The target is a bacterial Sel1 repeat family protein, and the starting design is an 87-residue minibinder that rests against it using its second helix, fourth helix and C-terminal tail.

Target: MDVPALRRTLDQDQPPATLSPPLAALWWDAKGDWDRAHGCVDSEDGADAAWAHAYLHRKEGDLGNAGYWYRRAGRPMSQVSLEQEWAEIAAALG

Starting design: MPPMTERVAEALRSFREKYEAVQLMPNATALDVVYSILELAAAAGMSRAERRALAELVRREYERLGGEERFEEDIEILIDLLERGPR

Modelled complex:
Amino acid sequence: MDVPALRRTLDQDQPPATLSPPLAALWWDAKGDWDRAHGCVDSEDGADAAWAHAYLHRKEGDLGNAGYWYRRAGRPMSQVSLEQEWAEIAAALG
Amino acid sequence: MPPMTERVAEALRSFREKYEAVQLMPNATALDVVYSILELAAAAGMSRAERRALAELVRREYERLGGEERFEEDIEILIDLLERGPR
């Protein structure tokens, strides 16, 4: 599912059942439910989930946790806007 | 608990060695040290009590080694995440 298609699903009350955990996290984040977004990735071990996980902590301003999860994702801390990083993650993992 | 003491002691030795190395580097941060110790604590399966003990020992060791301001923020990240656990 591409980024525009993912954004169109935000009219729904639930994420599409086919979304991977990191994409479901981005979906809930875009709905404004950080806690559900974090819950999608808080027990996930892969680098893709770690990337979404890091983004969520950067968004909340917990840069210590964000740094931990960026390291597990194999990535430096992002320097782009939160909106741009959301789109980058969605495009890479979609 | 006895396994807690050995794991904590090993992690403290790892912290000391890595931190002393970055102290020798004029432009280094301690962030790699911070995340290396957090990964070690997670891999060792440290309990909350063990992580809190390690945090206190890291604080004391940082102060003993000069308490350099340039590393203070990084060390506080390590102490905080040891005490809370990464989430």

On binder helix 2, Y35 and L38 lie against target Y68, while D32 and E39 form salt bridges with target R71. On helix 4, L81 covers target G64 and N65, and R84 pairs with target D62. The tail ends in R87, whose backbone hydrogen-bonds to target H53, H57, N65 and W69.

All structures and binding changes here come from a computational model, not from measurement. Each candidate makes replacements in the binder and is compared with the current lead, the best design so far.

Q: Binder Y35 lies against target G67, Y68 and R71 and hydrogen-bonds to the G64 backbone. What does Y35M do?

A: The modelled interface deteriorates, and the binder cannot be placed reliably. Flexible methionine probably substitutes poorly for a broad, flat ring against this helix.

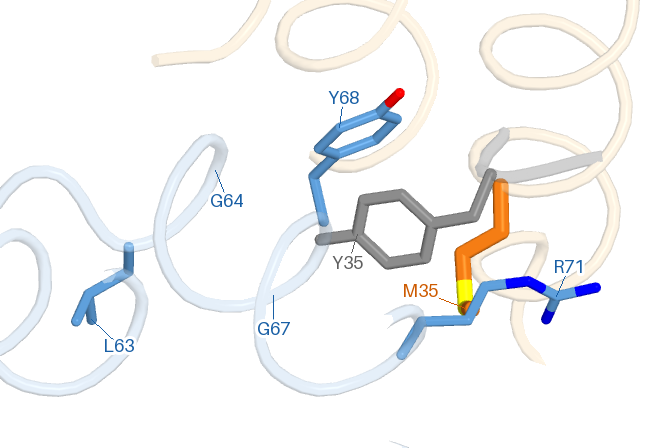
Y35M laid onto the earlier pose near target G64, Y68 and R71, with the old side chain gray, the new one orange and target residues blue. These views use one predicted model apiece and draw its polar contacts as dashes; only those that persist from model to model count as bonds in the text.

Q: In the binder's tail, P86 touches target Y68. How does P86V fare?

A: The modelled interface improves, making this the current lead. V86 reaches both Y68 and W69 of the target, and binder E39 gains contact with Y68, although Y35 loses its hydrogen bond. A branched hydrophobic side chain seems to fit these aromatic rings better than proline does.

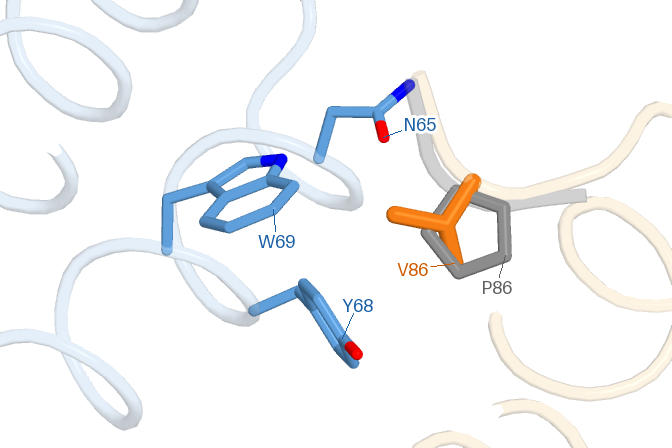
P86V beside target N65, Y68 and W69.

Q: Binder L81, on helix 4, sits over target G64. What happens with L81Q?

A: The modelled interface deteriorates sharply, leaving no trustworthy pose. Glycine leaves the target's backbone exposed, and a polar amide may cover it less well than leucine.

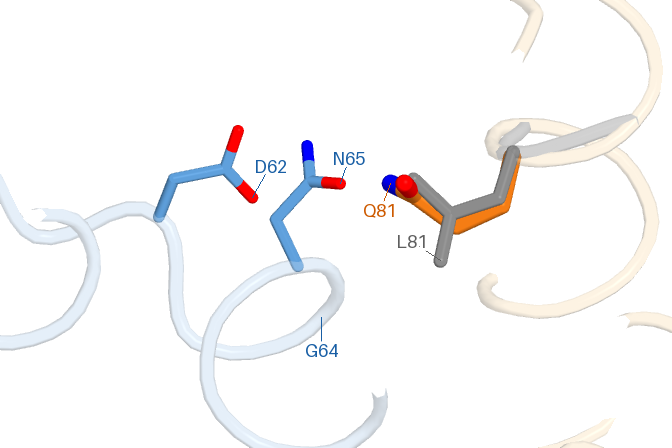
L81Q laid onto the earlier pose near target D62, G64 and N65.

Q: Binder L38 touches target Y68, E39 meets Y68 and R72 and pairs with R71, and L81 covers G64. What if L38M, E39Y and L81N come together?

A: There is a large deterioration in the modelled interface, and the binder's placement becomes uncertain. Removing an acid beside the arginines and making position 81 polar could both hurt, but the replacements cannot be judged separately.

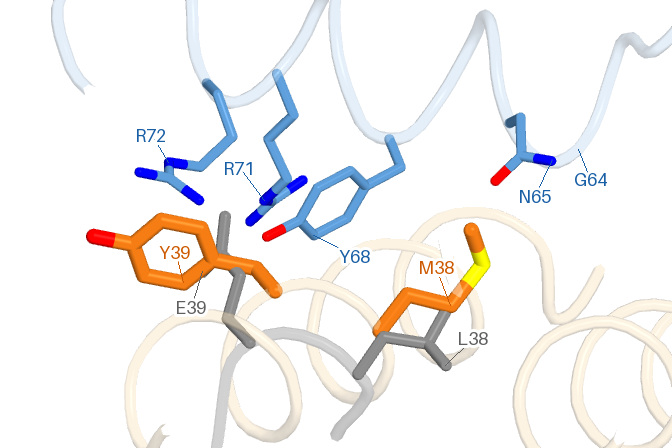
E39Y and L38M near target Y68, R71 and R72.

Q: Binder V86 rests on target Y68 and W69. What follows from V86D?

A: The modelled interface deteriorates greatly, and no dependable pose emerges. Aspartate is close to valine in size, so the likely problem is burying a charge against aromatic rings.

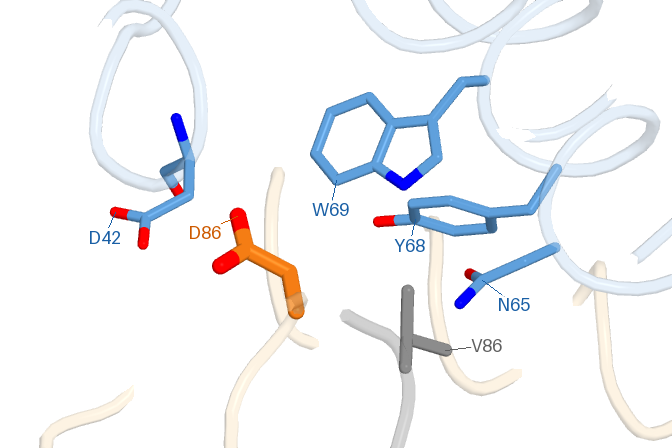
V86D near target D42, N65, Y68 and W69.

Q: What does L81Y do to the binder, replacing the leucine over target G64 with an aromatic ring?

A: The modelled interface deteriorates severely, with the pose left unresolved. Since glutamine also fares badly, this spot may need leucine's particular shape as well as its nonpolar character.

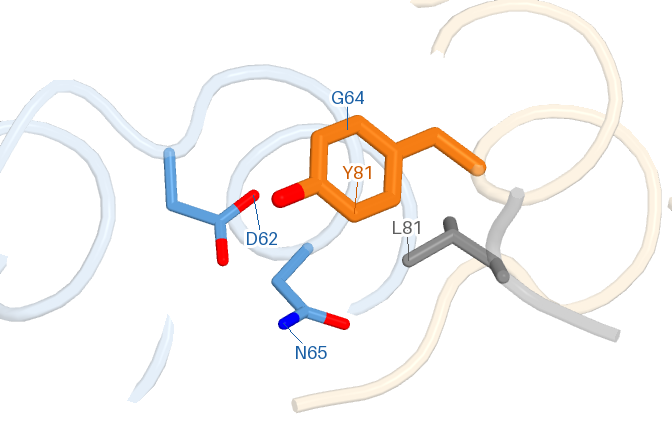
L81Y near target D62, G64 and N65.

Q: Binder A42, on helix 2, just grazes target Y68. How does A42S compare?

A: The modelled interface deteriorates. S42 makes no lasting contact, and binder S36 and E39 lose their hydrogen bond and salt bridge, respectively, to target R71. A hydroxyl here may unsettle how the helix sits.

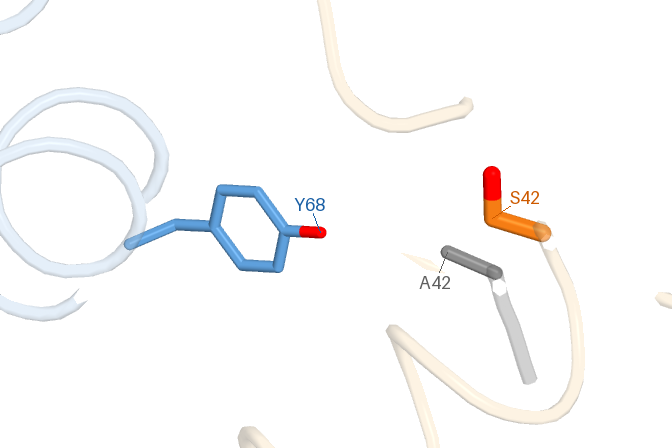
A42S beside target Y68.

Q: Binder Y35 lies on target G67, Y68 and R71, S36 hydrogen-bonds to R71, and L81 covers G64. What comes of Y35I, S36D and L81F?

A: The modelled interface deteriorates steeply, and the model cannot settle on a pose. Earlier replacements at 35 and 81 each hurt alone, making both suspects, while the effect of S36D stays hidden.

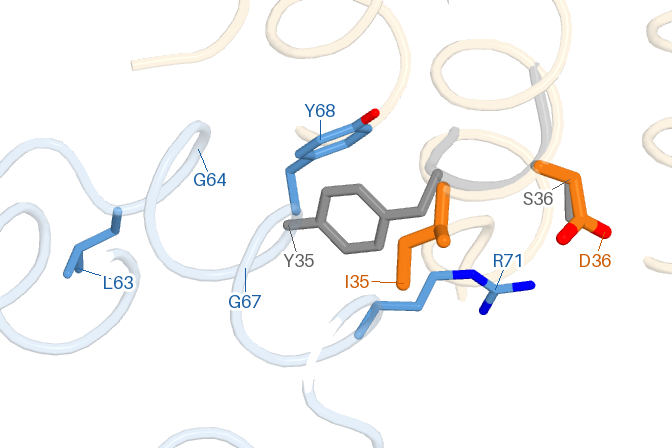
Y35I and S36D laid onto the earlier pose near target G67, Y68 and R71.

Q: Binder Y35 and S36 both meet target R71, with Y35 also on G67 and Y68, and R84 pairs with target D62. What about Y35K, S36T and R84K?

A: The modelled interface deteriorates, and the pose shifts. K35 lies against the like-charged target R72, while T36 and K84 hold no steady contact. Binder L31 picks up target R71 and R72, and binder V34 meets Y68, but D32 and E39 lose their salt bridges to R71. Charge repulsion may contribute.

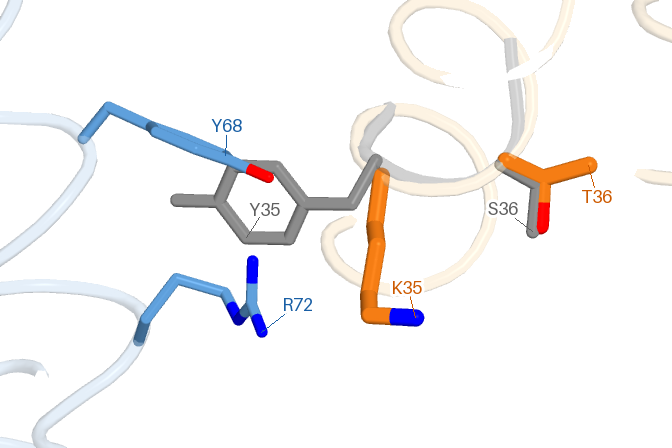
Y35K and S36T near target Y68 and R72, with the old binder laid onto the new pose.

Q: Binder R84, on helix 4, forms a salt bridge with D62 in a target loop. What does R84V do alone?

A: With this replacement the modelled interface deteriorates. V84 finds no partner, binder E39 leaves target Y68, and binder R87 leaves target W34. Arginine's charge and reach both seem useful, since lysine also missed D62 in the previous candidate's shifted pose.

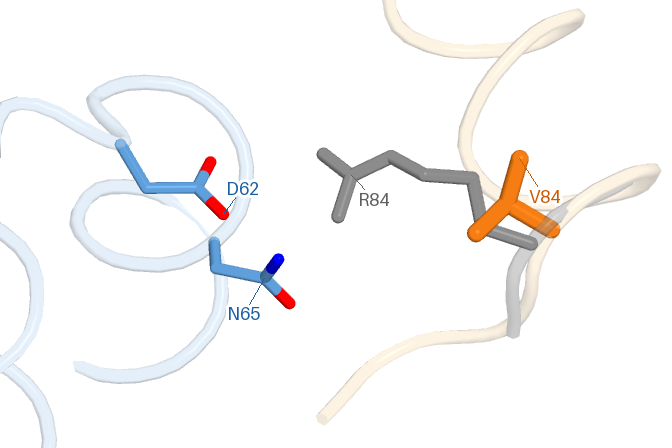
R84V near target D62 and N65.

Q: Binder L38, on helix 2, presses against target Y68. How does L38F fare?

A: The modelled interface deteriorates badly. F38 still touches Y68, and binder Y35 regains its hydrogen bond to target G64, but binder S36, E39 and V86 lose contact with target R71, Y68 and W69, respectively. The bulkier ring probably pushes its neighbours out of position.

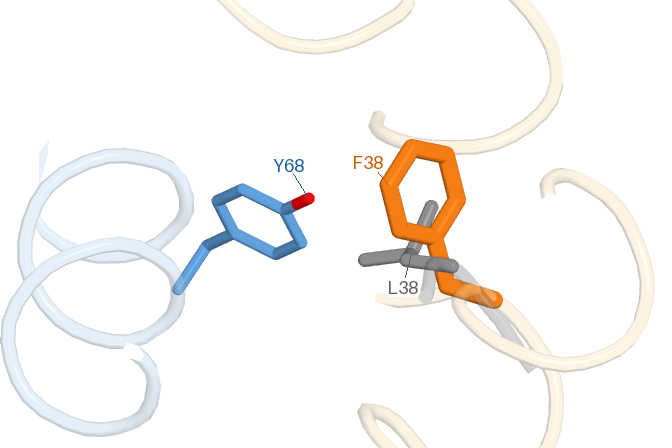
L38F beside target Y68.

Q: Binder M1 and N27 lie in loops without steady target contact, and A42 brushes target Y68. What do M1S, N27D and A42V do together?

A: The modelled interface improves, and all three pass into the current lead. S1 and D27 stay out of contact and V42 still only brushes Y68, so the contacts do not explain the gain.

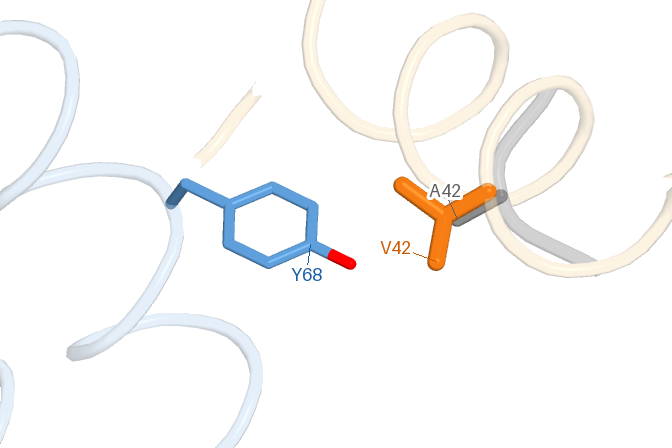
A42V beside target Y68.

Q: Binder V42 sits at the edge of target Y68. What if V42A restores alanine while S1 and D27 stay?

A: The modelled interface deteriorates, although A42 keeps the same faint contact. This isolates valine as a contributor to the previous gain. Its extra nonpolar bulk may support the packing around Y68, which would also fit serine's poor showing.

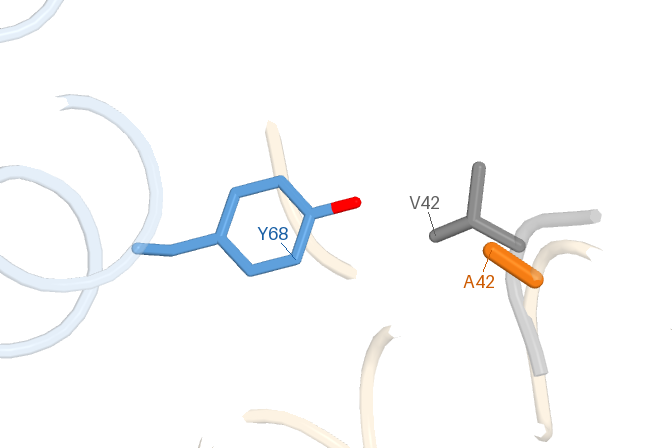
V42A beside target Y68.

Q: Binder S14, on helix 1, has no steady contact with the target. What is the effect of S14T?

A: The modelled interface is essentially unchanged, so the current lead keeps serine. T14 also stays off the target, though binder E39 adds packing against target R71. A conservative replacement away from the interface plausibly matters little.

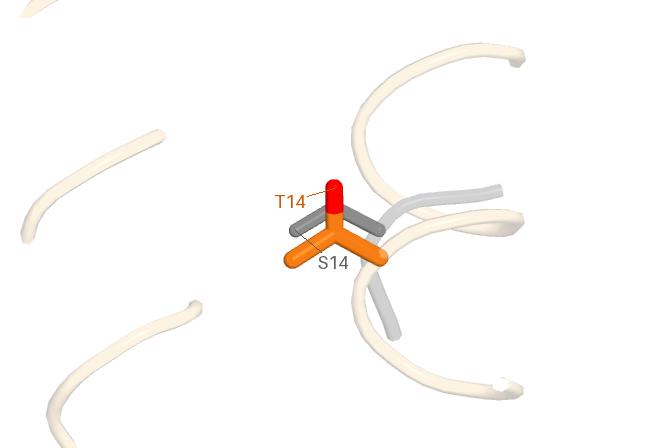
S14T, with no target residue close enough to be drawn.

Q: Binder Y35 covers target G67, Y68 and R71, S36 hydrogen-bonds to R71, and R84 pairs with D62. How do Y35F, S36T and R84L fare?

A: Together they make the modelled interface deteriorate. F35 and T36 preserve the old contacts, but L84 makes none, and binder R87 takes up target D62 while leaving W34. The loss of R84 is the likeliest cause, given the R84V result, though it is not isolated here.

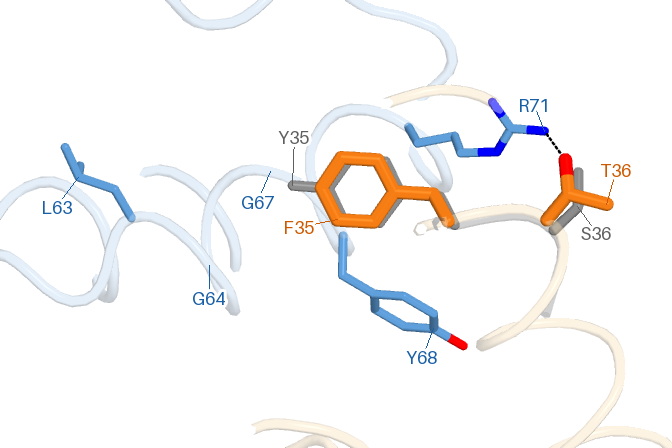
Y35F and S36T near target G67, Y68 and R71.

Q: Binder V42 grazes target Y68, while on helix 4, I77 grazes target G64 and D80 has no steady contact. What happens with V42A, I77S and D80E?

A: The modelled interface deteriorates sharply. None of the new residues holds the target, binder E39 slips off Y68 and R72, and R87 leaves W34. V42A already hurts alone, and losing the hydrophobic I77 may also loosen the binder's own packing.

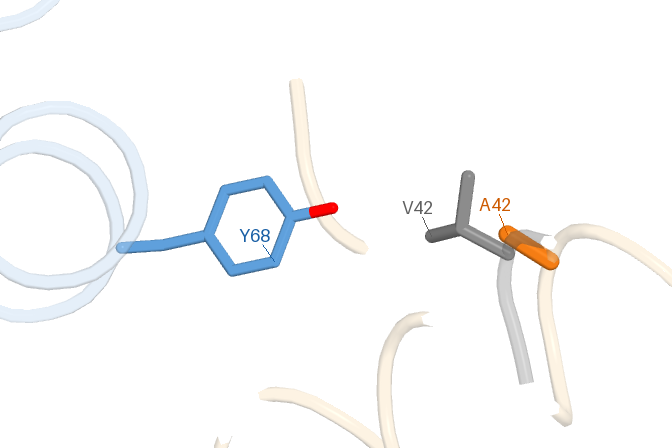
V42A near target Y68.

Q: Binder K18, on helix 1, makes no steady contact, while V42 and I77 lightly touch target Y68 and G64, respectively. What about K18E, V42A and I77E?

A: A large deterioration of the modelled interface follows. E77 still skims G64, E18 and A42 have no lasting contact, and binder S36 and V86 lose target R71 and W69. A charge at hydrophobic position 77 may add to the cost of V42A, but K18E cannot be excluded.

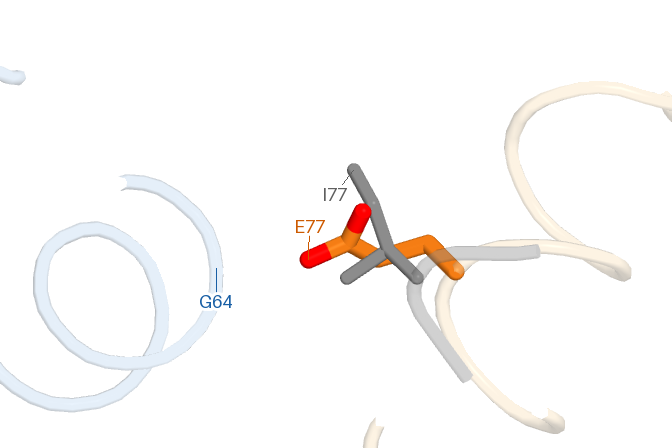
I77E beside target G64.

Q: Besides its backbone hydrogen bonds, binder R87 lies against target W34 and H57 and pairs with E60. S36 hydrogen-bonds to target R71, and loop residue M4 has no steady contact. What do M4F, S36D and R87H do?

A: The modelled interface deteriorates. D36 forms a salt bridge with R71 and F4 stays out of contact, while H87 keeps only backbone hydrogen bonds to target H53, H57 and N65. Losing arginine's packing and charge probably outweighs the new pairing.

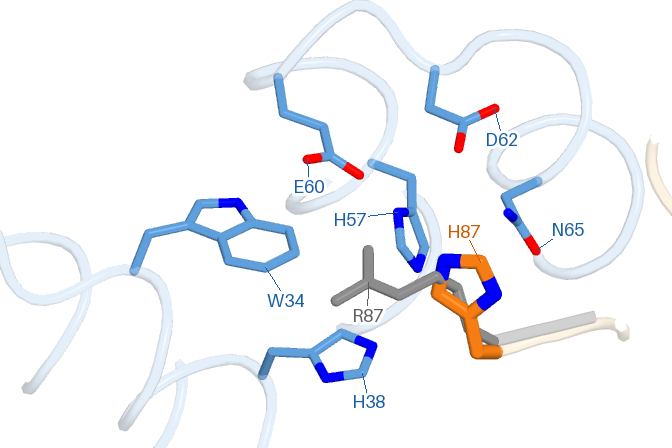
R87H near target W34, H57, E60 and N65.

Q: Binder L38 and E39 flank target Y68, E39 also engages R71 and R72, and R87 occupies the site around target W34, H57 and E60. How do L38A, E39F and R87V fare?

A: The modelled interface deteriorates greatly, with no credible pose. Shrinking L38 and removing both charges probably weakens helix and tail contacts at once, though each replacement's share is unknown.

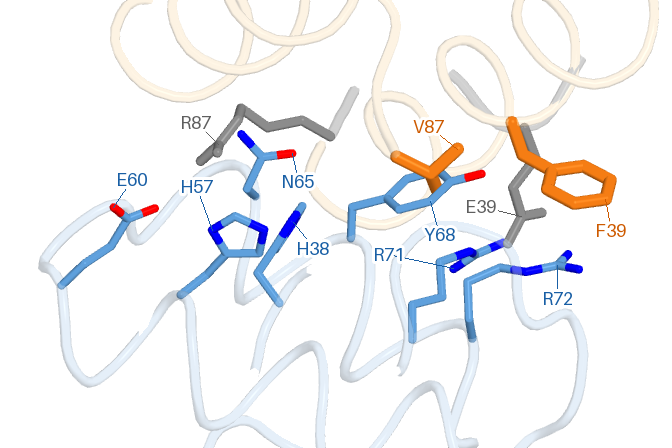
R87V and E39F laid onto the earlier pose near target H57, E60, Y68 and R71.

The best design overall carries M1S, N27D, A42V and P86V. Its interface is confidently predicted and, in the model, greatly improved over the start.

Final design: SPPMTERVAEALRSFREKYEAVQLMPDATALDVVYSILELAVAAGMSRAERRALAELVRREYERLGGEERFEEDIEILIDLLERGVR

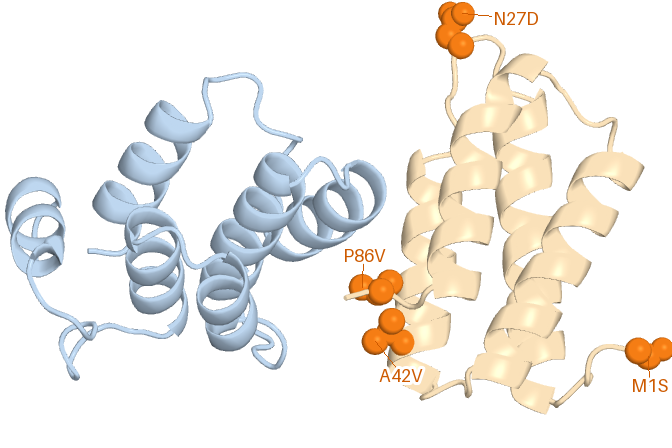
The whole final complex, with the target pale blue, the binder pale orange and side chains that differ from the start as orange spheres.

The predictions favor a close-fitting, largely nonpolar surround for target Y68: an aromatic ring at binder position 35, leucine at 38, and valines at 42 and 86, with V86 also reaching target W69. Over target G64 and N65 they favor leucine at 81, and keeping nearby I77 looks prudent, although it is only replaced alongside other residues.

Around this patch, they favor complementary polar groups. Binder D32 and E39 supply acids for target R71, and S36 adds a hydrogen bond. Arginines at 84 and 87 pair with target D62 and E60, while the R87 backbone ties the tail to target H53, H57, N65 and W69. The predictions argue against aromatic rings at 38 or 81, polar or charged side chains at 42, 81 or 86, and shorter residues in place of either arginine. More tentatively, they also disfavor a positive charge at 35, next to the target's own arginines.